The target is Restriction system protein Mrr-like N-terminal domain-containing protein, from Brevundimonas.

Target sequence: MPRGAIDYNRLQQADLTVVAMQIALEHGGAIQTAHLKDLMVQKYRPQGADAQLNANWQENFRQVVGNIISNRRRMQTSMFNLRYADKIRGGFRLTQLGRDFLETVPT

Starting minibinder sequence: QKPFSFKRSMREAGRLSLRLLREEGRSQSEIFEFLVKLHQFMRKNESRIRTDEEFDRLYLSFFEEERKKQ

Structure prediction before any mutation:
Amino acid sequence: MPRGAIDYNRLQQADLTVVAMQIALEHGGAIQTAHLKDLMVQKYRPQGADAQLNANWQENFRQVVGNIISNRRRMQTSMFNLRYADKIRGGFRLTQLGRDFLETVPT
Amino acid sequence: QKPFSFKRSMREAGRLSLRLLREEGRSQSEIFEFLVKLHQFMRKNESRIRTDEEFDRLYLSFFEEERKKQ
């Protein structure tokens, strides 16, 4: 597969948490869940042959993104359990601790 | 000669950790969990770290201990 193919193996919930926090940072430190889903769909949308093979991809992917916000108790590495973010109405806001953590993540 | 910067040193430690753990074949999830633990540990000790040498010593000690647990 060409390098431009989908990196689904990088879509584990832990990896998506970092991307979600990075997107929130780019949007002033907070983001609504619906907007996050749109932006992450744009970022990870399969292209070419992969798009044709994954008809339900968007519905499934949006659910995965939503679970980042809702699965607080299932993951020790949830951004809320780590205190990297606070839940707000319809989305989340990064804490200073979360902003500091993103400084350590390679880009 | 750059003065010590905790934020800069954390970025460099993150890059080194990612490289070394990928070379060891660690999964992306394992690497993320490592970076979280590294961040928590170094932040806990931040007020006692004044130089690059003190940072590097603590980082290497942490890295060796975490690697042994796996």

All structures and binding effects described here are model predictions, not experimental findings.

The first trial makes two changes, G14Y in the binder's first helix and F32A in its second. The starting design has no reliable placement on the target, so neither old residue has identifiable contacts. Per the model, the pair probably impairs recognition of the target. The variant also lacks a dependable pose, leaving no way to explain the loss or divide it between the changes.

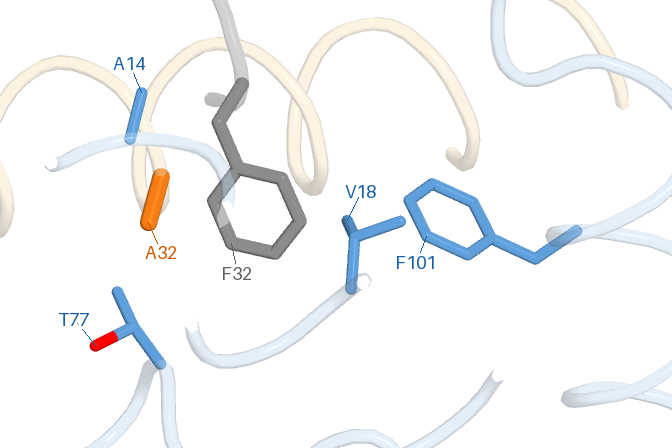
F32A near target Ala14, Val18, Thr77 and Phe101, with the old side chain gray, the new one orange and target residues blue. The close-ups each come from a single predicted structure, whose polar contacts are dashed; a bond that most other predictions lack is treated as absent in the text.

The second trial combines R15F in the first helix with L35A in the second, again with no known contacts to start from. The thing to know about this pair is that it is predicted to leave the interaction with the target much as it was. With neither design convincingly docked, that says little about either position, and the starting design remains the baseline.

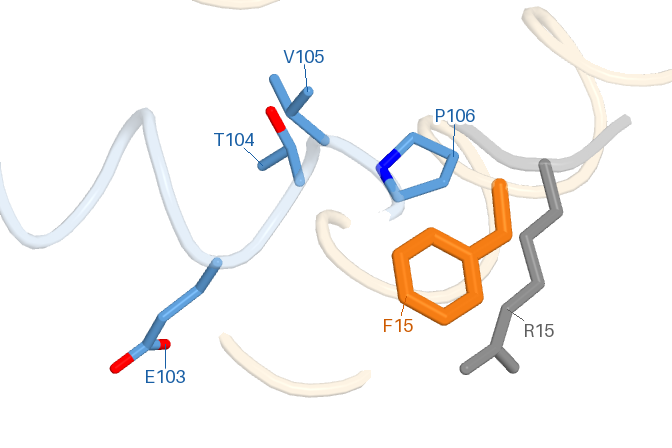
R15F with target Glu103, Thr104, Val105 and Pro106.

The third trial makes V36M and Q40N, a turn apart on the second helix, where the old residues' partners are likewise unknown. Together they leave the design a far stronger predicted binder, and it becomes the baseline. A defined interface appears. Binder Met36 lies against target Ala14, Val18, Thr77, Leu82 and Phe101, with a backbone hydrogen bond involving target Tyr84, while binder Asn40 rests on target Leu82. Methionine's long, flexible side chain plausibly reaches into a largely nonpolar pocket that valine cannot fill, though this trial alone cannot separate the changes.

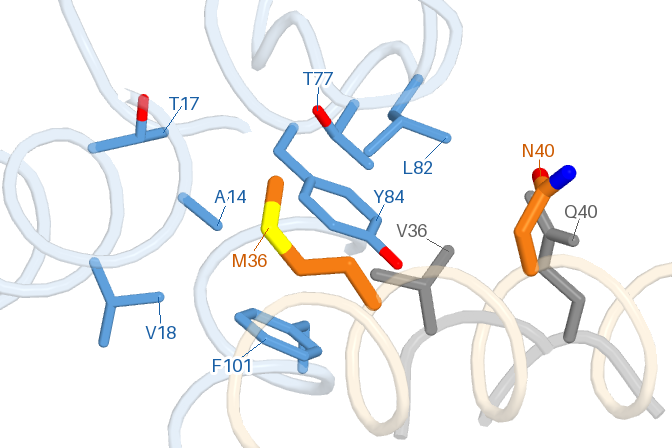
V36M and Q40N with target Ala14, Thr17, Val18, Thr77, Leu82, Tyr84 and Phe101.

The fourth trial, R11Y, replaces a first-helix arginine that lies against target Glu103 and forms a salt bridge with it. Per the model, R11Y probably impairs recognition severely. The tyrosine touches target Glu103 and Thr104 but has no charge to pair with the acid. Binder Met10 also loses target Thr104, and binder Leu35 loses target Val105. The size of the drop may reflect both the missing salt bridge and a bulky ring unsettling the nearby packing.

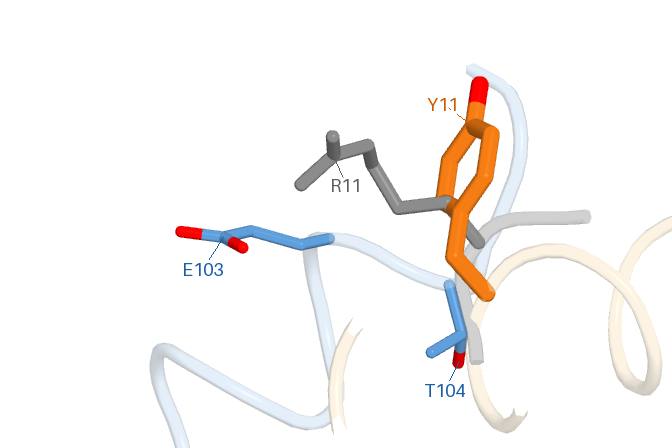
R11Y with target Glu103 and Thr104.

The fifth trial is S29K, in the second helix, where the serine only grazes target Gln12, Ala14 and Asp15. The thing to know about S29K is that it weakens the predicted interaction. The lysine merely brushes target Ala14 and Asp15, forming no salt bridge. Binder Met36 gains target Tyr84, but binder Arg11 loses its salt bridge, and binder Phe32 and Leu35 both come away from target Val105. A long side chain here may nudge the binder out of position.

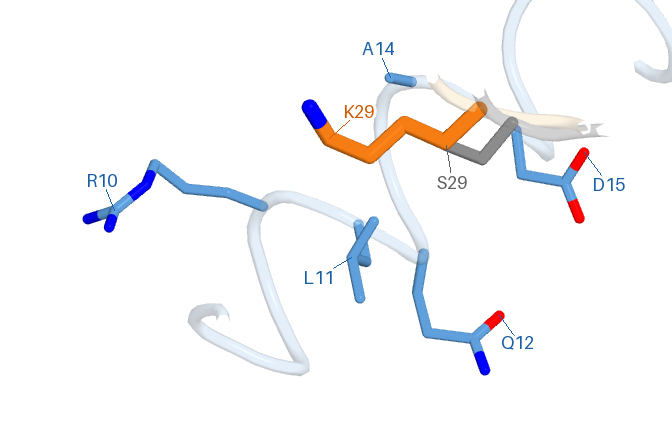
S29K with target Arg10, Leu11, Gln12, Ala14 and Asp15.

The sixth trial pairs Q28N and K37Y in the second helix. Binder Gln28 rests on target Asp15 and hydrogen-bonds to it, while binder Lys37 just reaches target Gln76. The pair leaves the design a weaker binder in the model. The shorter asparagine loses the hydrogen bond and only skims Asp15. The tyrosine hydrogen-bonds to Gln76 and lies on target Thr77, while binder Glu33 and Met36 pick up target Thr77 and Thr17, respectively. The lost bond could matter, but either change might be responsible.

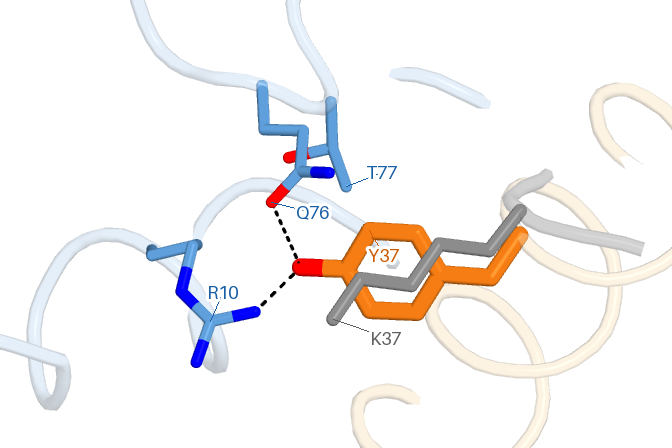
K37Y, made alongside Q28N, with target Arg10, Gln76 and Thr77.

The seventh trial makes K37Y alone, replacing the lysine that skirts target Gln76. Per the model, K37Y probably impairs recognition. The tyrosine again hydrogen-bonds to Gln76, and it leans on both Gln76 and Thr77 of the target, while binder Met36 gains target Thr17. These added contacts do not explain the loss. Since K37Y is unfavorable by itself, the cost of Q28N remains unknown.

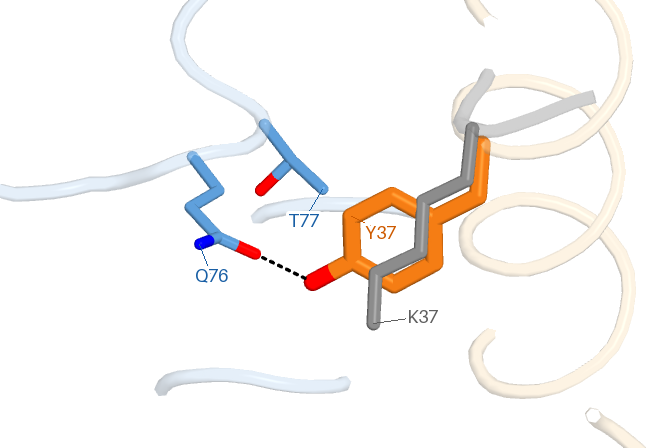
K37Y with target Gln76 and Thr77.

The eighth trial, N40Q, restores the starting glutamine in place of the binder asparagine resting on target Leu82. The thing to know about N40Q is that it is predicted to strengthen the interaction, so it joins the baseline. Glutamine keeps the packing and adds hydrogen bonds to the backbone of Leu82 and to target Tyr84, probably because its extra methylene brings the amide within reach. Binder Glu33 gains target Thr77, and binder Met36 gains target Thr17. The design now differs from the start only by V36M, which identifies that change as the source of the earlier large gain.

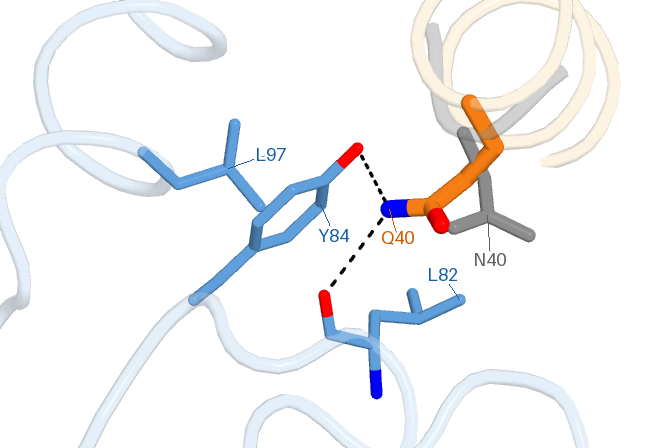
N40Q with target Leu82, Tyr84 and Leu97.

The ninth trial is H39D. This second-helix histidine hydrogen-bonds to target Tyr84 and nestles against Tyr84, Leu97 and Phe101. H39D leaves the design about an equally good predicted binder, and the baseline keeps histidine. Aspartate retains the hydrogen bond and the Phe101 contact but gives up the other packing. A polar partner for Tyr84 may therefore matter more here than a ring does.

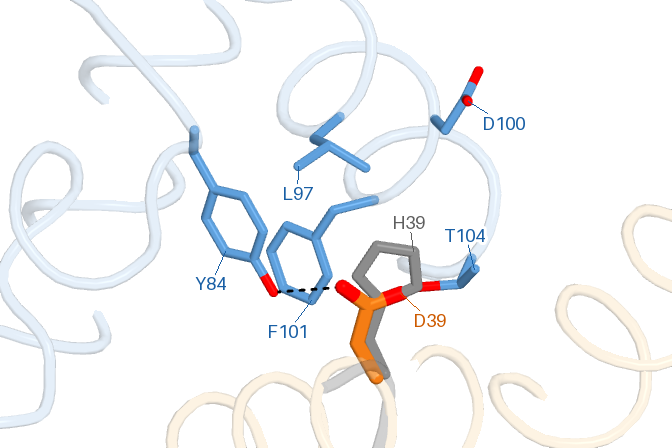
H39D with target Tyr84, Leu97, Asp100, Phe101 and Thr104.

The tenth trial, F32I, replaces a second-helix ring that covers target Ala14, Asp15, Val18 and Val105. Per the model, F32I probably leaves recognition intact, and it is not carried forward. Isoleucine holds on to Ala14 and Val18 only. Binder Gln28 loses its packing on target Asp15, while binder Arg43 gains a salt bridge with target Asp100. A smaller hydrophobic side chain seems sufficient for this patch, though the new bridge may offset a loss.

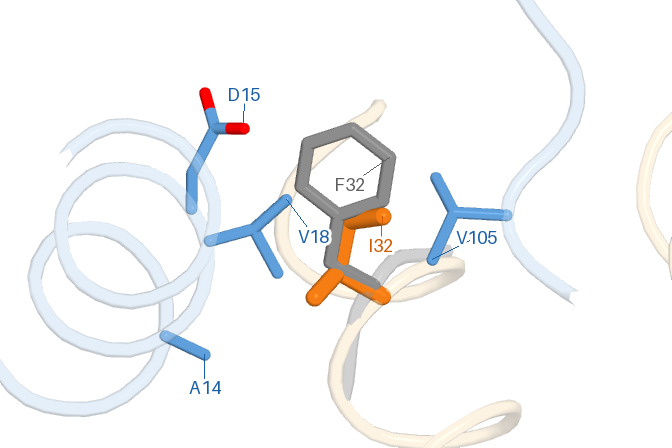
F32I with target Ala14, Asp15, Val18 and Val105.

The eleventh trial is E33M, at a second-helix glutamate lying against target Thr77. The thing to know about E33M is that it leaves the predicted interaction essentially alone, so the baseline stands. Methionine keeps Thr77 and adds target Ala14. The position appears tolerant, needing no negative charge and gaining little from extra nonpolar contact.

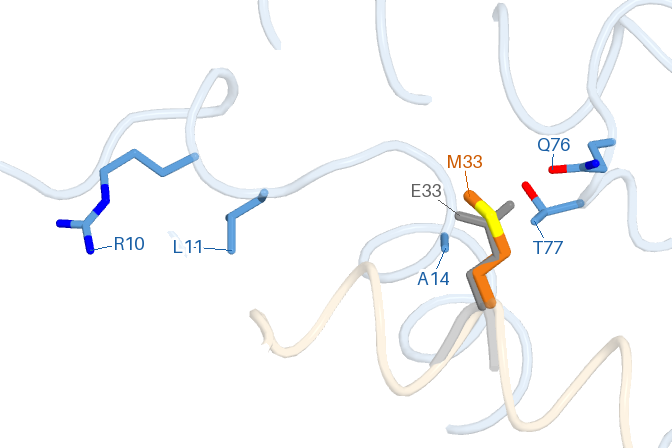
E33M with target Arg10, Leu11, Ala14, Gln76 and Thr77.

The twelfth trial, S29G, removes the binder's serine side chain, which in the current baseline sits against target Gln12. S29G leaves the design a stronger predicted binder and enters the baseline. Glycine makes only glancing contact with target Leu11, Ala14 and Asp15. Binder Met36 trades target Thr17 for Tyr84, while binder Phe32 loses target Ala14 and binder Glu33 loses target Thr77. With lysine unfavorable and glycine favorable, the likeliest reading is that space is tight, and removing the side chain lets the helix settle more comfortably.

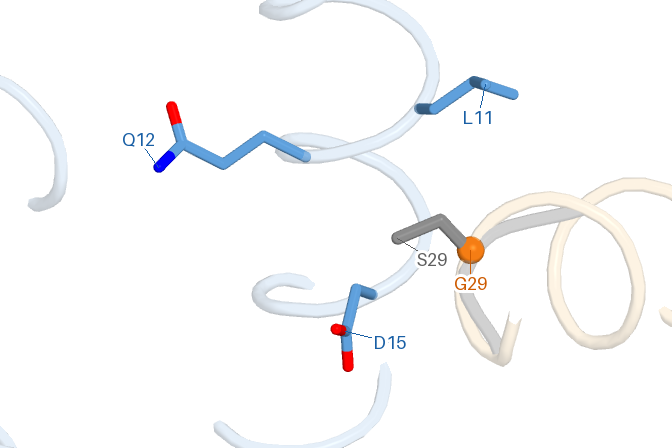
S29G with target Leu11, Gln12 and Asp15.

The thirteenth trial, K37Q, returns to the binder lysine that grazes target Gln76. Per the model, K37Q probably leaves recognition intact, and lysine stays. Glutamine finds no lasting partner, and binder Met36 shifts from target Tyr84 to Thr17. The position seems to need neither charge nor contact, accepting either flexible polar residue more readily than tyrosine.

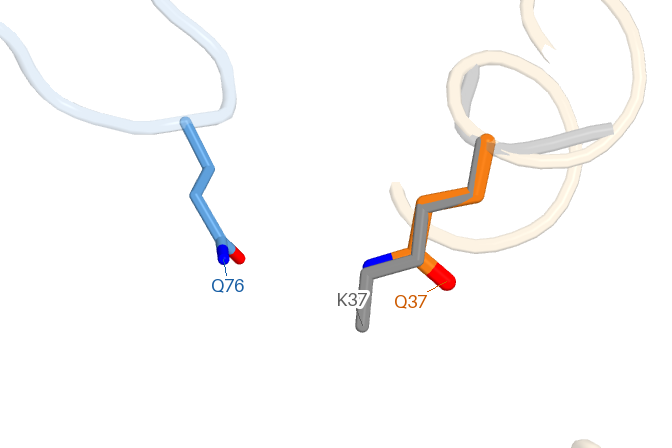
K37Q with target Gln76.

The fourteenth trial is L18A, at a first-helix leucine resting on target Pro106. The thing to know about L18A is that it is expected to leave the interaction largely alone, so it is not adopted. Alanine still reaches Pro106, suggesting that a methyl group is enough for this contact near the end of the target chain.

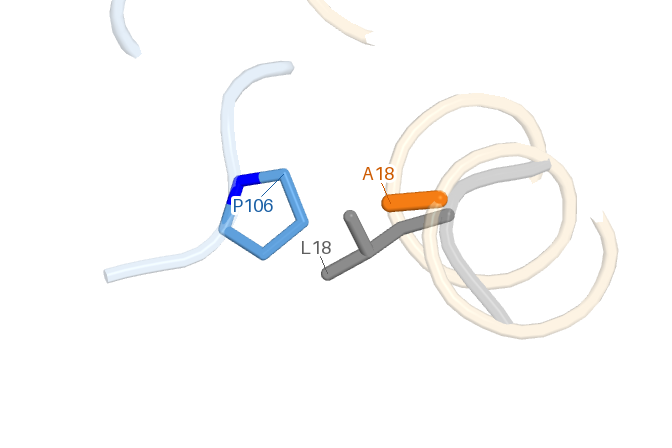
L18A with target Pro106.

The fifteenth trial, K7L, replaces a first-helix lysine that forms salt bridges with target Asp100 and Glu103. K7L leaves the design a comparably good binder in the model, and the baseline is unchanged. Leucine lies against both acids without pairing charges. Binder Glu33 gains packing on target Arg10, and binder Met36 again exchanges target Tyr84 for Thr17. The lysine's bridges may be worth little, as is common where water competes for charged groups.

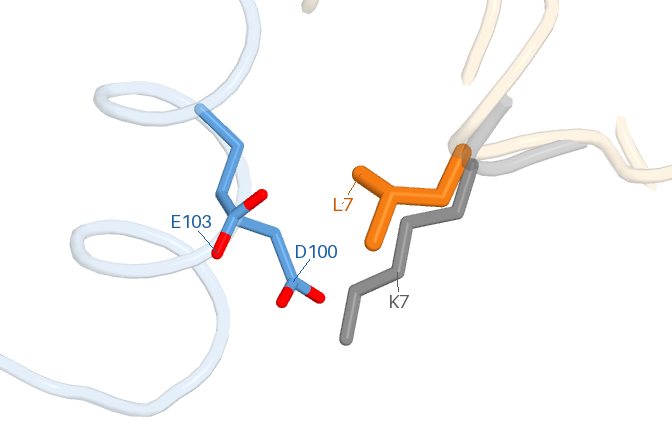
K7L with target Asp100 and Glu103.

The sixteenth trial is R15A, at a first-helix arginine lying on target Pro106. Per the model, R15A probably leaves recognition intact, and it is not kept. Alanine only brushes target Thr104 and Pro106, so the long side chain appears dispensable. Binder Arg11 also loses its salt bridge with target Glu103 at no evident cost, which suggests that the large R11Y penalty involves more than that bridge.

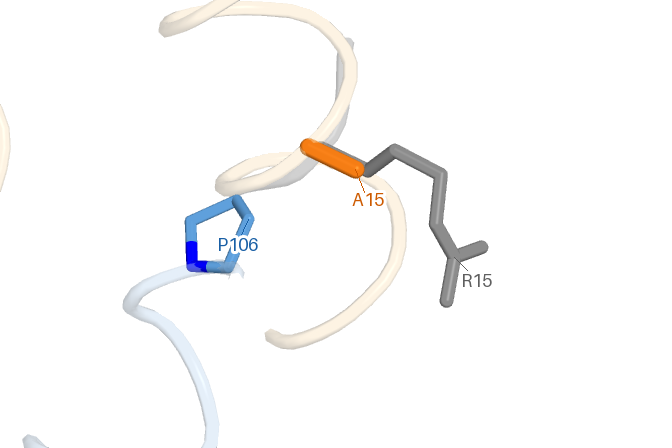
R15A with target Pro106.

The seventeenth trial, L35I, alters a second-helix leucine seated against target Phe101 and Val105. The thing to know about L35I is that it weakens the modelled interaction. Isoleucine has only faint contact with target Phe101, Thr104 and Pro106. Binder Glu33 regains target Thr77, and binder Met36 moves from target Tyr84 to Thr17. The two side chains are the same size, but isoleucine branches nearer the backbone, which probably keeps it from filling the space that leucine occupies.

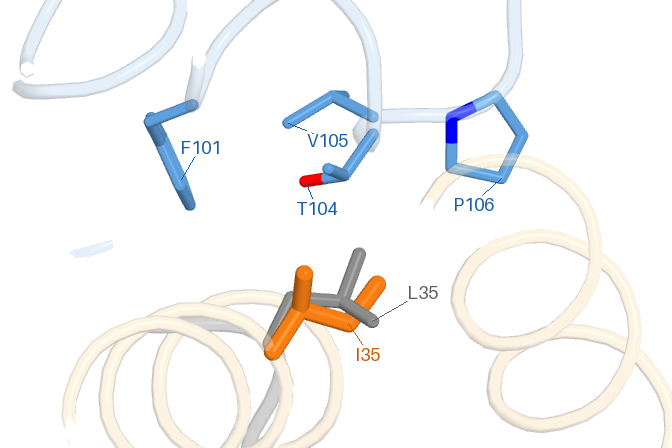
L35I with target Phe101, Thr104, Val105 and Pro106.

The eighteenth trial is M36W, at the binder methionine surrounded by target Ala14, Val18, Thr77, Leu82, Tyr84 and Phe101. M36W leaves the design a weaker predicted binder. Tryptophan touches the same residues, so the contacts alone offer no explanation. Its rigid ring may crowd a pocket that valine underfills and methionine can bend to fit.

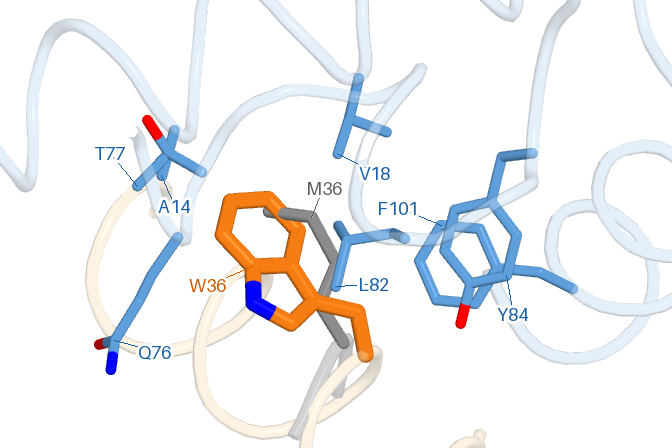
M36W with target Ala14, Val18, Gln76, Thr77, Leu82, Tyr84 and Phe101.

The best design overall is the baseline from the twelfth trial, which differs from the start by V36M and S29G. It has a confidently modelled interface and is predicted to bind far better than the starting design.

Final sequence: QKPFSFKRSMREAGRLSLRLLREEGRSQGEIFEFLMKLHQFMRKNESRIRTDEEFDRLYLSFFEEERKKQ

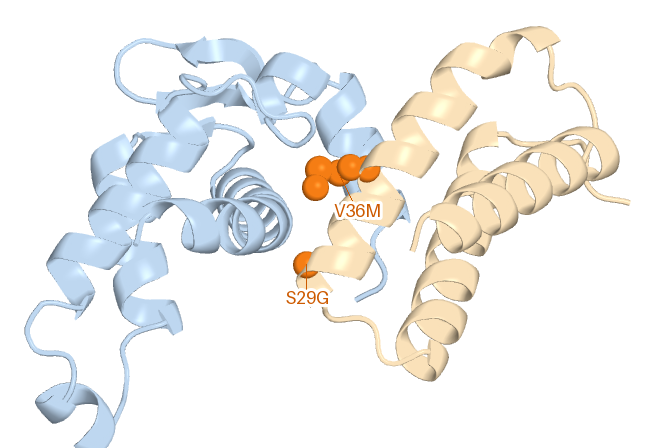
The whole final complex, with the target pale blue, the binder pale orange and the side chains that differ from the start as orange spheres.

For this target, the predictions favor a binder anchored by its second helix. Binder position 36 needs a long, flexible hydrophobic side chain, with methionine the best of those tried, in the pocket around target Val18, Leu82 and Phe101. Beside it, position 35 prefers leucine against target Phe101 and Val105, while position 32 accepts phenylalanine or isoleucine over target Val18. Position 40 favors glutamine, long enough to hydrogen-bond to target Tyr84 and the Leu82 backbone, and position 39 can meet Tyr84 with histidine or aspartate. Position 29 does best as glycine. On the first helix, the predictions favor keeping Arg11 opposite target Glu103.

Binder positions 7, 15, 18 and 33 each tolerate the single substitution tried on a docked baseline, as does position 37 with glutamine. The choices to avoid are tyrosine at 11 above all, along with lysine at 29, isoleucine at 35, valine or tryptophan at 36, tyrosine at 37 and asparagine at 40. Throughout, the predictions appear to reward a side chain that fits its space more than one that simply adds contacts.